Biochemist: The target is a protein containing a HicB-like antitoxin domain, from a toxin-antitoxin system, and the binder is a nanobody.

Target sequence: MKKLLIEVVLEKDRDGYFAYCPTLQGCYTQGKTYEAAIVAIKDAIRLHLDDRRATHQALPAPESISVTTLELAV

Starting nanobody: DVQLVESGGGLVQAGGSLRLSCAASGFTFSDYPMYWGRQAPGKGREWVSFISTSGGRTAYASSVKGRFTISRDNAKNTLYLQMNNLKPEDTALYYCAKENGDDTPGSFSWGQGTQVTVSS

Predicted complex (target, then binder):
């Protein structure tokens, strides 16, 4: 089984956890808890990858991914 | 049983507008985020839009942002897509979807779709 590195972003709001995958256009979901959102975004990612394979589209394949958050005064 | 029934498609000239509806039944509509997707002839599925359970958060594919608006009415169990300034490349079968969650992890329920055809 080939493994793929892919980043996800989770944002907490009044509706719970909004989750999305920046590298896959349209890959969004929501969960009531952090854990539910992780399960949901994994499922959505799998579906998007299956669609890309079915249309012979290239998949991103980075060797590593780094993400950071910055706090800026505005 | 989950049912999603789309309506409101049709033939429209470029620059025109359509409003799609998705009637939902068989689940607690207000508990699920909802999606619109589309599939053009000979192409893969494209996710068009997302809306959170309350409607407080929305997201759009870049190809439709600024032209399409997703909304929902939780009291009527109905999902909407307002499509403005339609282009020939918007021609597709449009369907609504929900993620099945704990009942069937890793899957989505889909409607049969409603055809939108945009003539130039």
């Amino acid at each position: 089984m080939k493994k793929l590195l892919i980043e996800v972003v989770l944002e907490k709001d009044r509706d719970g956890y909004f989750a999305y995958c920046p590298t896959l256009q349209g890959c969004y979901t929501q969960g009531k808890t952090y854990e539910a959102a992780i399960v949901a975004i994994k499922d959505a990612i799998r579906l998007h990858l299956d669609d890309r394979r079915a249309t012979h589209q290239a998949l991103p394949a980075p060797e590593s991914i780094s993400v950071t958050t910055l706090e800026l005064a505005v | 049983d989950v049912q999603l029934v789309e309506s409101g498609g049709g033939l429209v000239q470029a620059g025109g507008s359509l409003r799609l509806s998705c009637a939902a039944s068989g689940f607690t509509f207000s508990d699920y985020p909802m999606y619109w997707g589309r599939q053009a002839p000979g192409k893969g599925r494209e996710w068009v839009s997302f809306i959170s359970t309350s409607g407080g958060r929305t997201a759009y594919a870049s190809s439709v942002k600024g032209r399409f608006t997703i909304s929902r009415d939780n009291a009527k169990n109905t999902l909407y897509l307002q499509m403005n300034n339609l282009k020939p490349e918007d021609t597709a079968l449009y369907y609504c979807a929900k993620e099945n969650g704990d009942d069937t992890p890793g899957s989505f329920s889909w409607g049969q779709g409603t055809q939108v055809t945009v003539s130039s």

What is the site like?

Structural biologist: It spans strands, loops and a helical stretch of the target, with a mix of aromatic, aliphatic, polar and charged side chains. Every structure and outcome here is computed, and none is measured. The starting nanobody has no reliably predicted position on the target, and it is our first reference, meaning the best design so far. Numbering runs sequentially along each chain and follows no antibody scheme.

Biochemist: What does R57L do in the binder's CDR2?

Structural biologist: It ranks lower than the reference. A long, positively charged side chain gives way to a shorter hydrophobic one. Neither design is placed with confidence, so contacts cannot explain the drop.

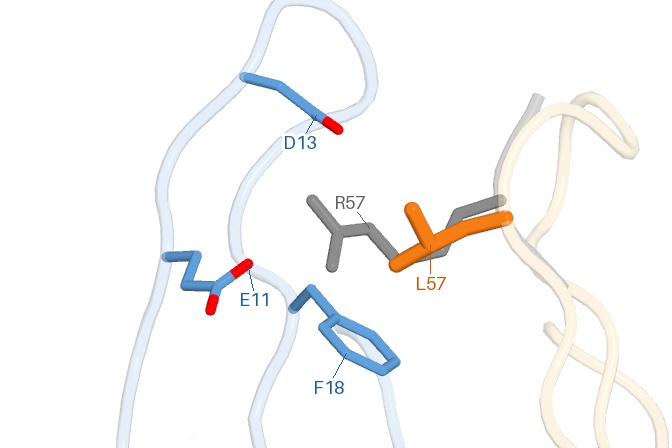
Binder substitution R57L, with the old side chain in gray, the new one in orange, and target residues E11, D13 and F18 in blue. Throughout, dashed lines are the polar contacts of just the one model drawn; the description keeps to bonds found in a majority of the models.

Biochemist: And D31Q, in CDR1?

Structural biologist: It is predicted to be harmless, with no real gain. The position loses its negative charge and stays polar, but the binding mode remains unsettled. D31 stays.

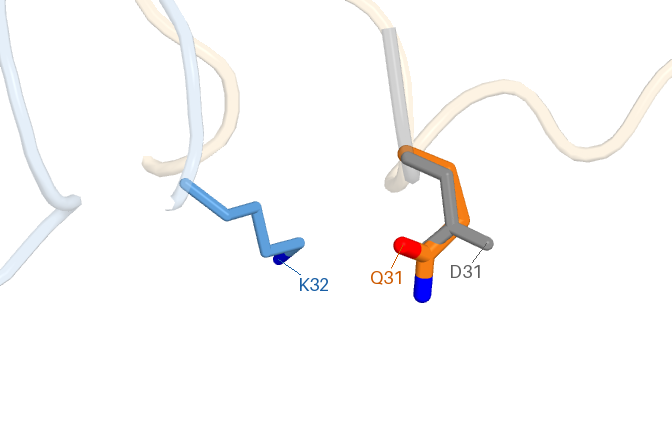
Binder substitution D31Q with target residue K32.

Biochemist: How does P105S fare in CDR3?

Structural biologist: It ranks about level with the reference and is not kept. Serine generally allows a loop more freedom than proline, but neither version gives a dependable interface to examine.

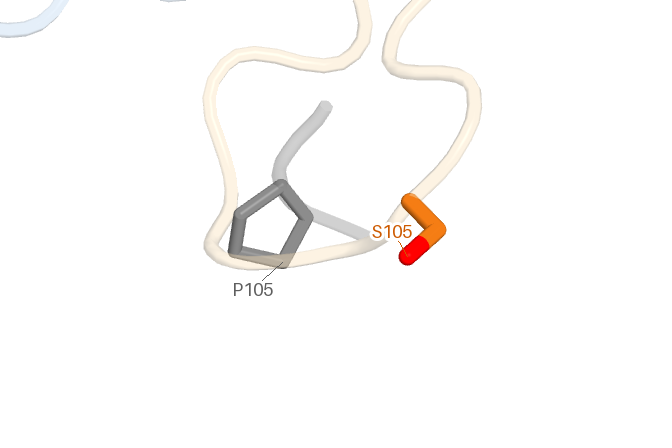
Binder substitution P105S, with the old binder laid onto the new pose and no target residue close enough to draw.

Biochemist: What about P33L/Y35I/S54Y, across CDR1 and CDR2?

Structural biologist: That design scores below the reference. CDR1 trades a proline and a tyrosine for branched aliphatic residues, while CDR2 gains an aromatic ring. With no trustworthy pose and all three made together, I cannot assign the loss to any one.

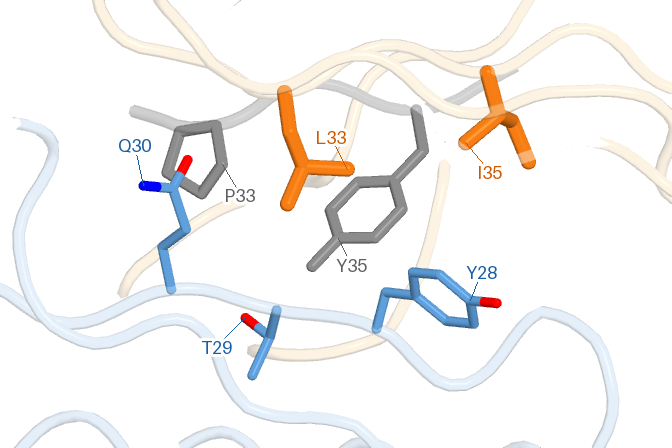
Binder substitutions P33L/Y35I with target residues Y28, T29 and Q30.

Biochemist: What happens with S52R in CDR2?

Structural biologist: Predicted affinity decreases. Arginine brings bulk and positive charge in place of a small hydroxyl side chain. The binder's placement is uncertain before and after, so the cause is unclear.

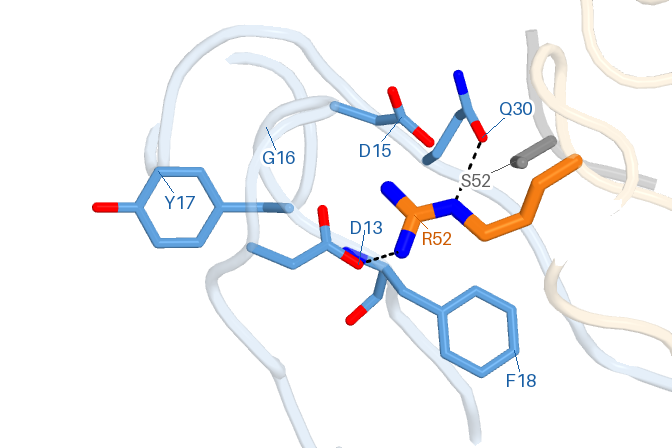
Binder substitution S52R with target residues including D13, D15, F18 and Q30.

Biochemist: And F50M, also in CDR2?

Structural biologist: It ranks lower, so the starting design remains the reference. Methionine is hydrophobic but lacks phenylalanine's flat, rigid ring. Again there are no reliable contacts to interpret.

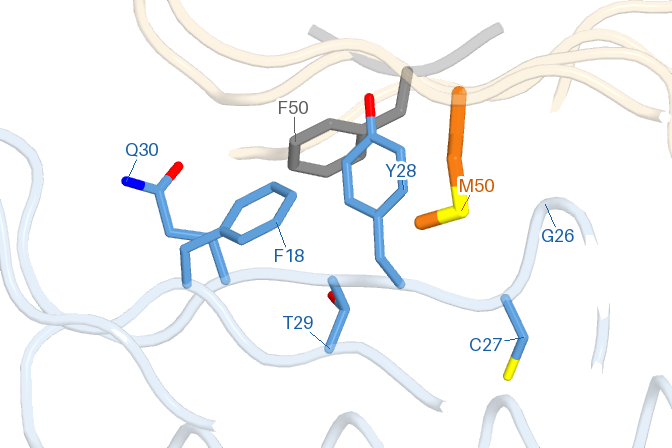
Binder substitution F50M with target residues including F18, Y28 and T29.

Biochemist: What does A59V do in the same loop?

Structural biologist: It ranks higher and becomes the reference. The nanobody now takes a confident pose, with V59 resting against target F18 and Y28. These aromatic strand residues offer a hydrophobic surface, and valine's extra methyl groups probably fill space there that alanine cannot reach.

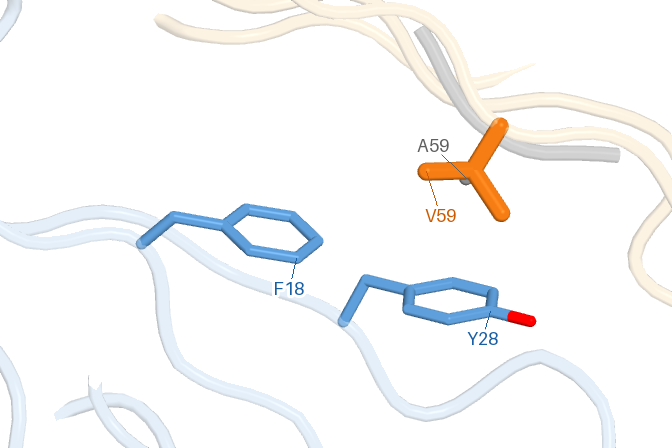
Binder substitution A59V with target residues F18 and Y28.

Biochemist: With V59 in place, how does Y35R in CDR1 compare?

Structural biologist: It scores far below the reference. Binder Y35 lies against target Y28 and hydrogen-bonds both to that residue's backbone and to target T29. With arginine, the pose is no longer reliable. Arginine can donate hydrogen bonds too, but presumably cannot reproduce the geometry of a ring tipped with a hydroxyl.

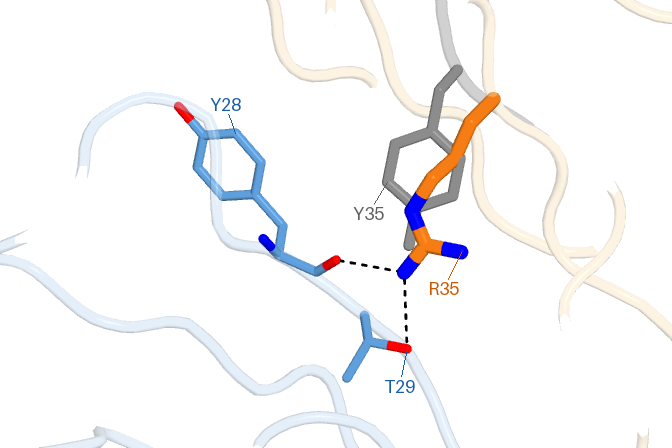
Binder substitution Y35R with target residues Y28 and T29.

Biochemist: What about E99V in CDR3?

Structural biologist: Predicted affinity is about unchanged, and E99 stays. The glutamate hydrogen-bonds to target T29 and touches target A40, but sits near the like charge of target D43. Valine only grazes T29. Relief from repulsion may roughly cancel the loss of useful contacts.

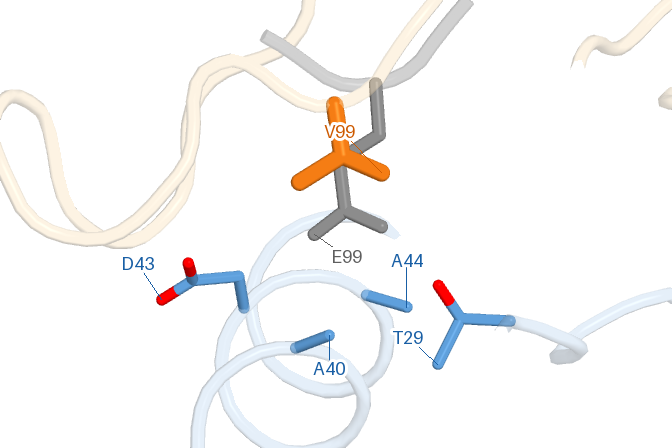
Binder substitution E99V with target residues T29, A40, D43 and A44.

Biochemist: Back in CDR2, what does S52I do?

Structural biologist: It is predicted to be helpful, and joins A59V in the reference. Serine's hydrogen bond to target D15 is replaced by isoleucine packing against target D15 and Q30. Even polar residues have carbon atoms to pack against, and that contact may be worth more than a hydrogen bond for which water competes. Size alone seems an unlikely explanation, since arginine here ranks lower in the starting background.

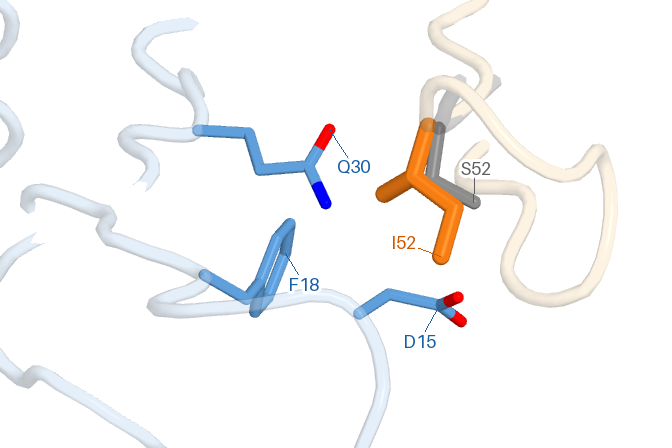
Binder substitution S52I with target residues D15, F18 and Q30.

Biochemist: How does P33Y/Y35W/V59Y fare, across CDR1 and CDR2?

Structural biologist: Predicted affinity decreases sharply. In the reference, binder P33 touches target Q30, Y35 bonds to target Y28 and T29, and V59 meets target F18 and Y28. With larger aromatic residues at all three positions, no convincing pose remains. Crowding is plausible, as is the loss of the Y35 hydroxyl, but this design cannot separate them.

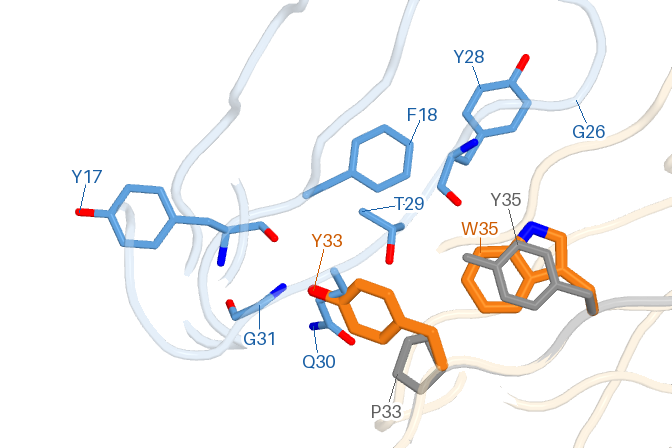
Binder substitutions P33Y/Y35W, with the variant laid onto the earlier design's pose, beside target residues including F18, Y28, T29 and Q30.

Biochemist: And Y35M alone?

Structural biologist: It ranks far lower, and the binder's placement becomes uncertain. Methionine could offer hydrophobic contact to target Y28, but has no hydroxyl for the bonds to the Y28 backbone and T29. Since both a charged and a nonpolar replacement do badly, I infer that the position depends on tyrosine's particular shape and bonding.

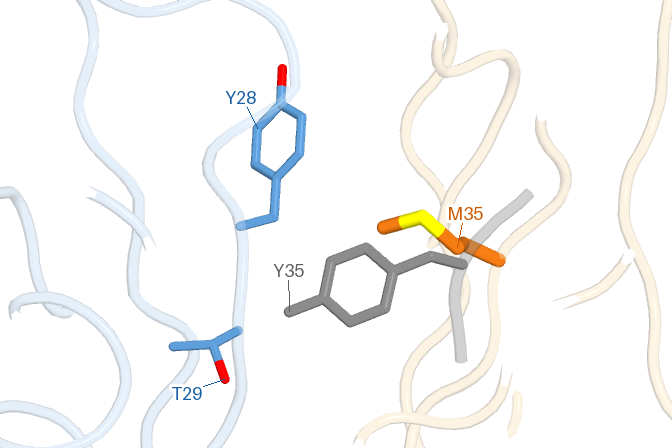
Binder substitution Y35M with target residues Y28 and T29.

Biochemist: What does P33A do nearby?

Structural biologist: It is predicted to be harmless, though it brings no gain and is not carried forward. Proline rests against target Q30, whereas alanine hardly reaches it. That contact therefore seems to contribute little.

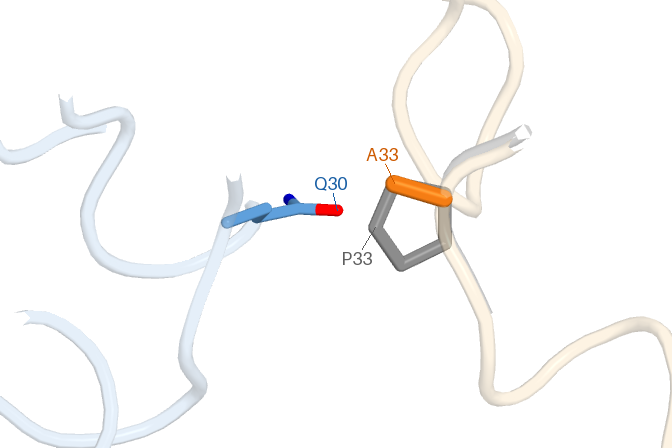
Binder substitution P33A with target residue Q30.

Biochemist: What about V59A, restoring the original residue while keeping I52?

Structural biologist: That design scores far below the reference. Valine's contacts with target F18 and Y28 give way to a complex with no settled arrangement. The reversal supports the idea that this packing anchors the binder, and I52 apparently cannot make up for its absence.

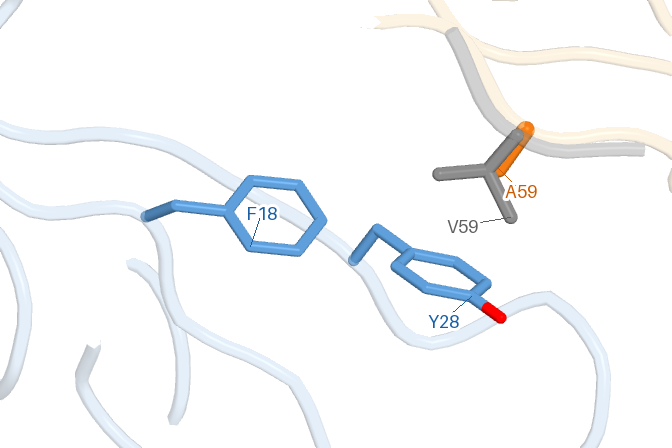
Binder substitution V59A with target residues F18 and Y28.

Biochemist: And P33L/T53L/V59L, in CDR1 and CDR2?

Structural biologist: It is predicted to be very harmful. In the reference, target Q30 meets binder P33 and makes a backbone hydrogen bond with binder T53, while V59 sits on the target's aromatic pair. The variant cannot be placed reliably. The leucines may fit poorly despite being hydrophobic, though none can be blamed individually.

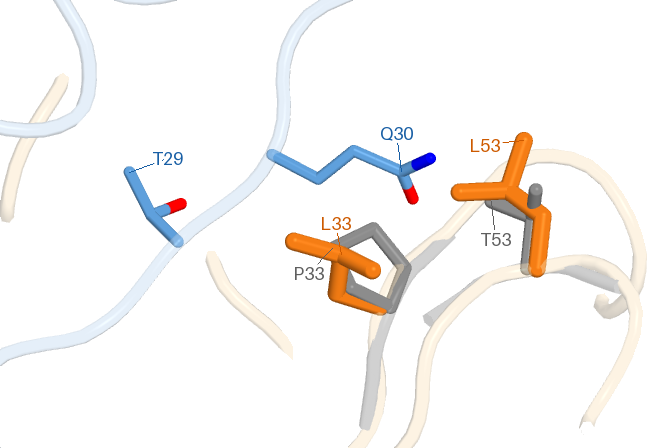
Binder substitutions P33L/T53L, with the variant laid onto the earlier design's pose, beside target residues T29 and Q30.

Biochemist: How does F50Q compare, in CDR2?

Structural biologist: It ranks far lower. Binder F50 lies against target F18, Y28 and T29, sharing the aromatic patch with V59. Glutamine leaves no dependable pose, probably because a flexible polar amide is a poor stand-in for a broad nonpolar ring.

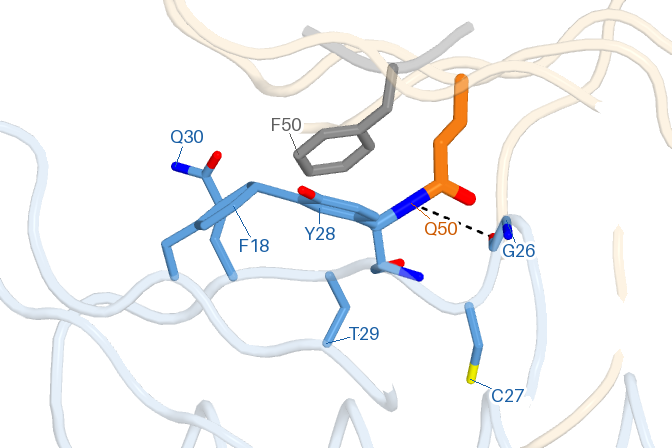
Binder substitution F50Q with target residues including F18, Y28 and T29.

Biochemist: What happens with F108W in CDR3?

Structural biologist: Predicted affinity increases, and W108 joins I52 and V59 in the reference. Both rings contact A44 and L47 in the target's helical stretch. The partners are the same, so the contacts alone do not explain the gain, although the larger indole may cover them more fully.

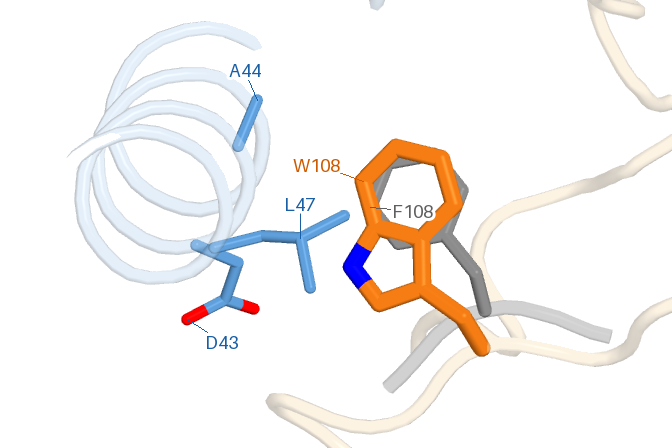
Binder substitution F108W with target residues D43, A44 and L47.

Biochemist: And F50H on that background?

Structural biologist: It scores far below the reference. Phenylalanine's packing against target F18, Y28 and T29 is replaced by an uncertain pose. Histidine keeps a ring, but a smaller and more polar one. Together with the methionine and glutamine results, that suggests a need for both aromatic shape and hydrophobicity.

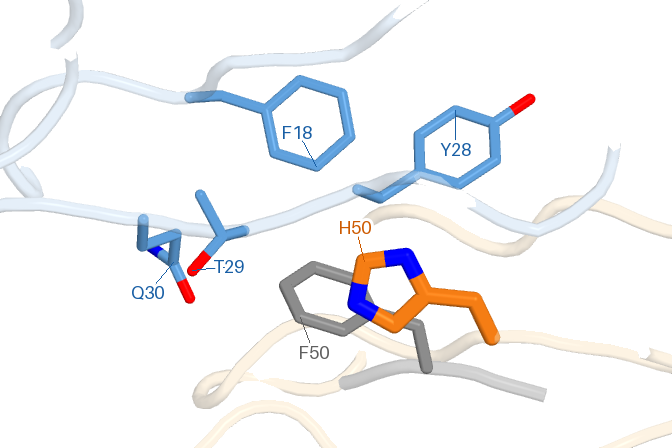
Binder substitution F50H with target residues F18, Y28, T29 and Q30.

Biochemist: What does G56T/E99Q/D103E do, across CDR2 and CDR3?

Structural biologist: It ranks higher and becomes the reference. Binder G56 has no consistent target contact, whereas T56 hydrogen-bonds to target D15. Binder Q99 keeps glutamate's hydrogen bond to target T29, and also bonds to target D43 and the backbone of target A40, a residue that E99 only packs against. The amide removes a like charge and supplies a hydrogen-bond donor, while valine at that position does only the former. Neither D103 nor E103 of the binder contacts the target steadily. T56 and Q99 are plausible contributors, but no design isolates any of the three.

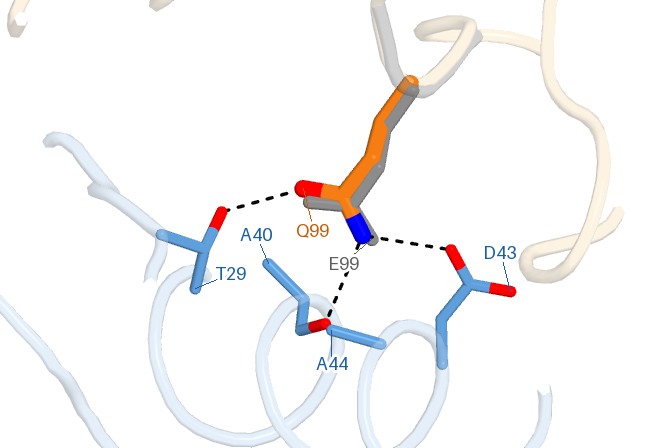
Binder substitution E99Q with target residues T29, A40, D43 and A44.

Biochemist: Which design is best overall?

Structural biologist: That one, carrying S52I/G56T/A59V/E99Q/D103E/F108W. It ranks far higher than the start. Its predicted interface is moderately confident, and whether it really binds is unknown.

Final nanobody: DVQLVESGGGLVQAGGSLRLSCAASGFTFSDYPMYWGRQAPGKGREWVSFIITSGTRTVYASSVKGRFTISRDNAKNTLYLQMNNLKPEDTALYYCAKQNGDETPGSWSWGQGTQVTVSS

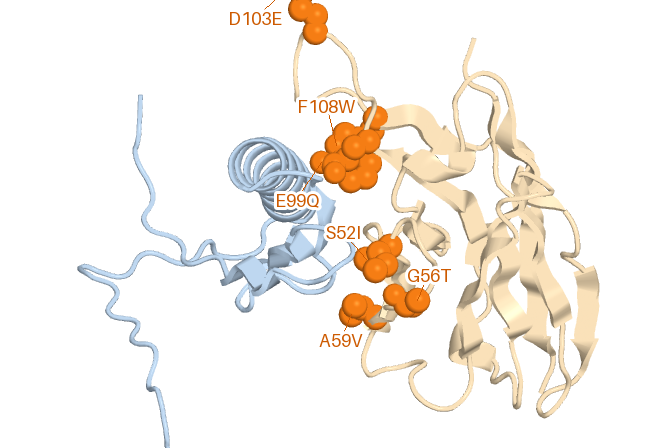
The whole final complex, with the target in pale blue, the binder in pale orange and the side chains that differ from the start as orange spheres.

Biochemist: So what does this target want from a binder?

Structural biologist: On the target's strands, the predictions favor closely fitted packing around F18, Y28 and T29. The binder supplies it with a nonpolar aromatic ring at F50, a compact branched side chain at V59, and a ring with a hydrogen-bonding hydroxyl at Y35. Single substitutions at each can cause a large fall in predicted affinity.

Around target D15 and Q30, they favor isoleucine at binder position 52, with polar neighbors: S54 and T56 bond to D15, and T53 to Q30. Binder R57 forms salt bridges with target E11 and D13 in the final model, which may explain in hindsight why leucine there ranks lower.

Along the helical stretch, they favor tryptophan at binder position 108, covering target A44 and L47. In the final model, target D43 takes hydrogen bonds from W108, the G106 backbone and Q99, so a neutral amide looks suitable at position 99, though it is only assessed in combination. The framework also makes contacts that no substitution probes: binder R45 pairs with target D51, binder W47 meets target Q25, G26, L47 and H48, and binder W110 rests on target L47.

The predictions argue against replacing binder Y35 or F50, shrinking V59 to alanine, putting arginine at position 52, or enlarging several of the residues facing the strands at once.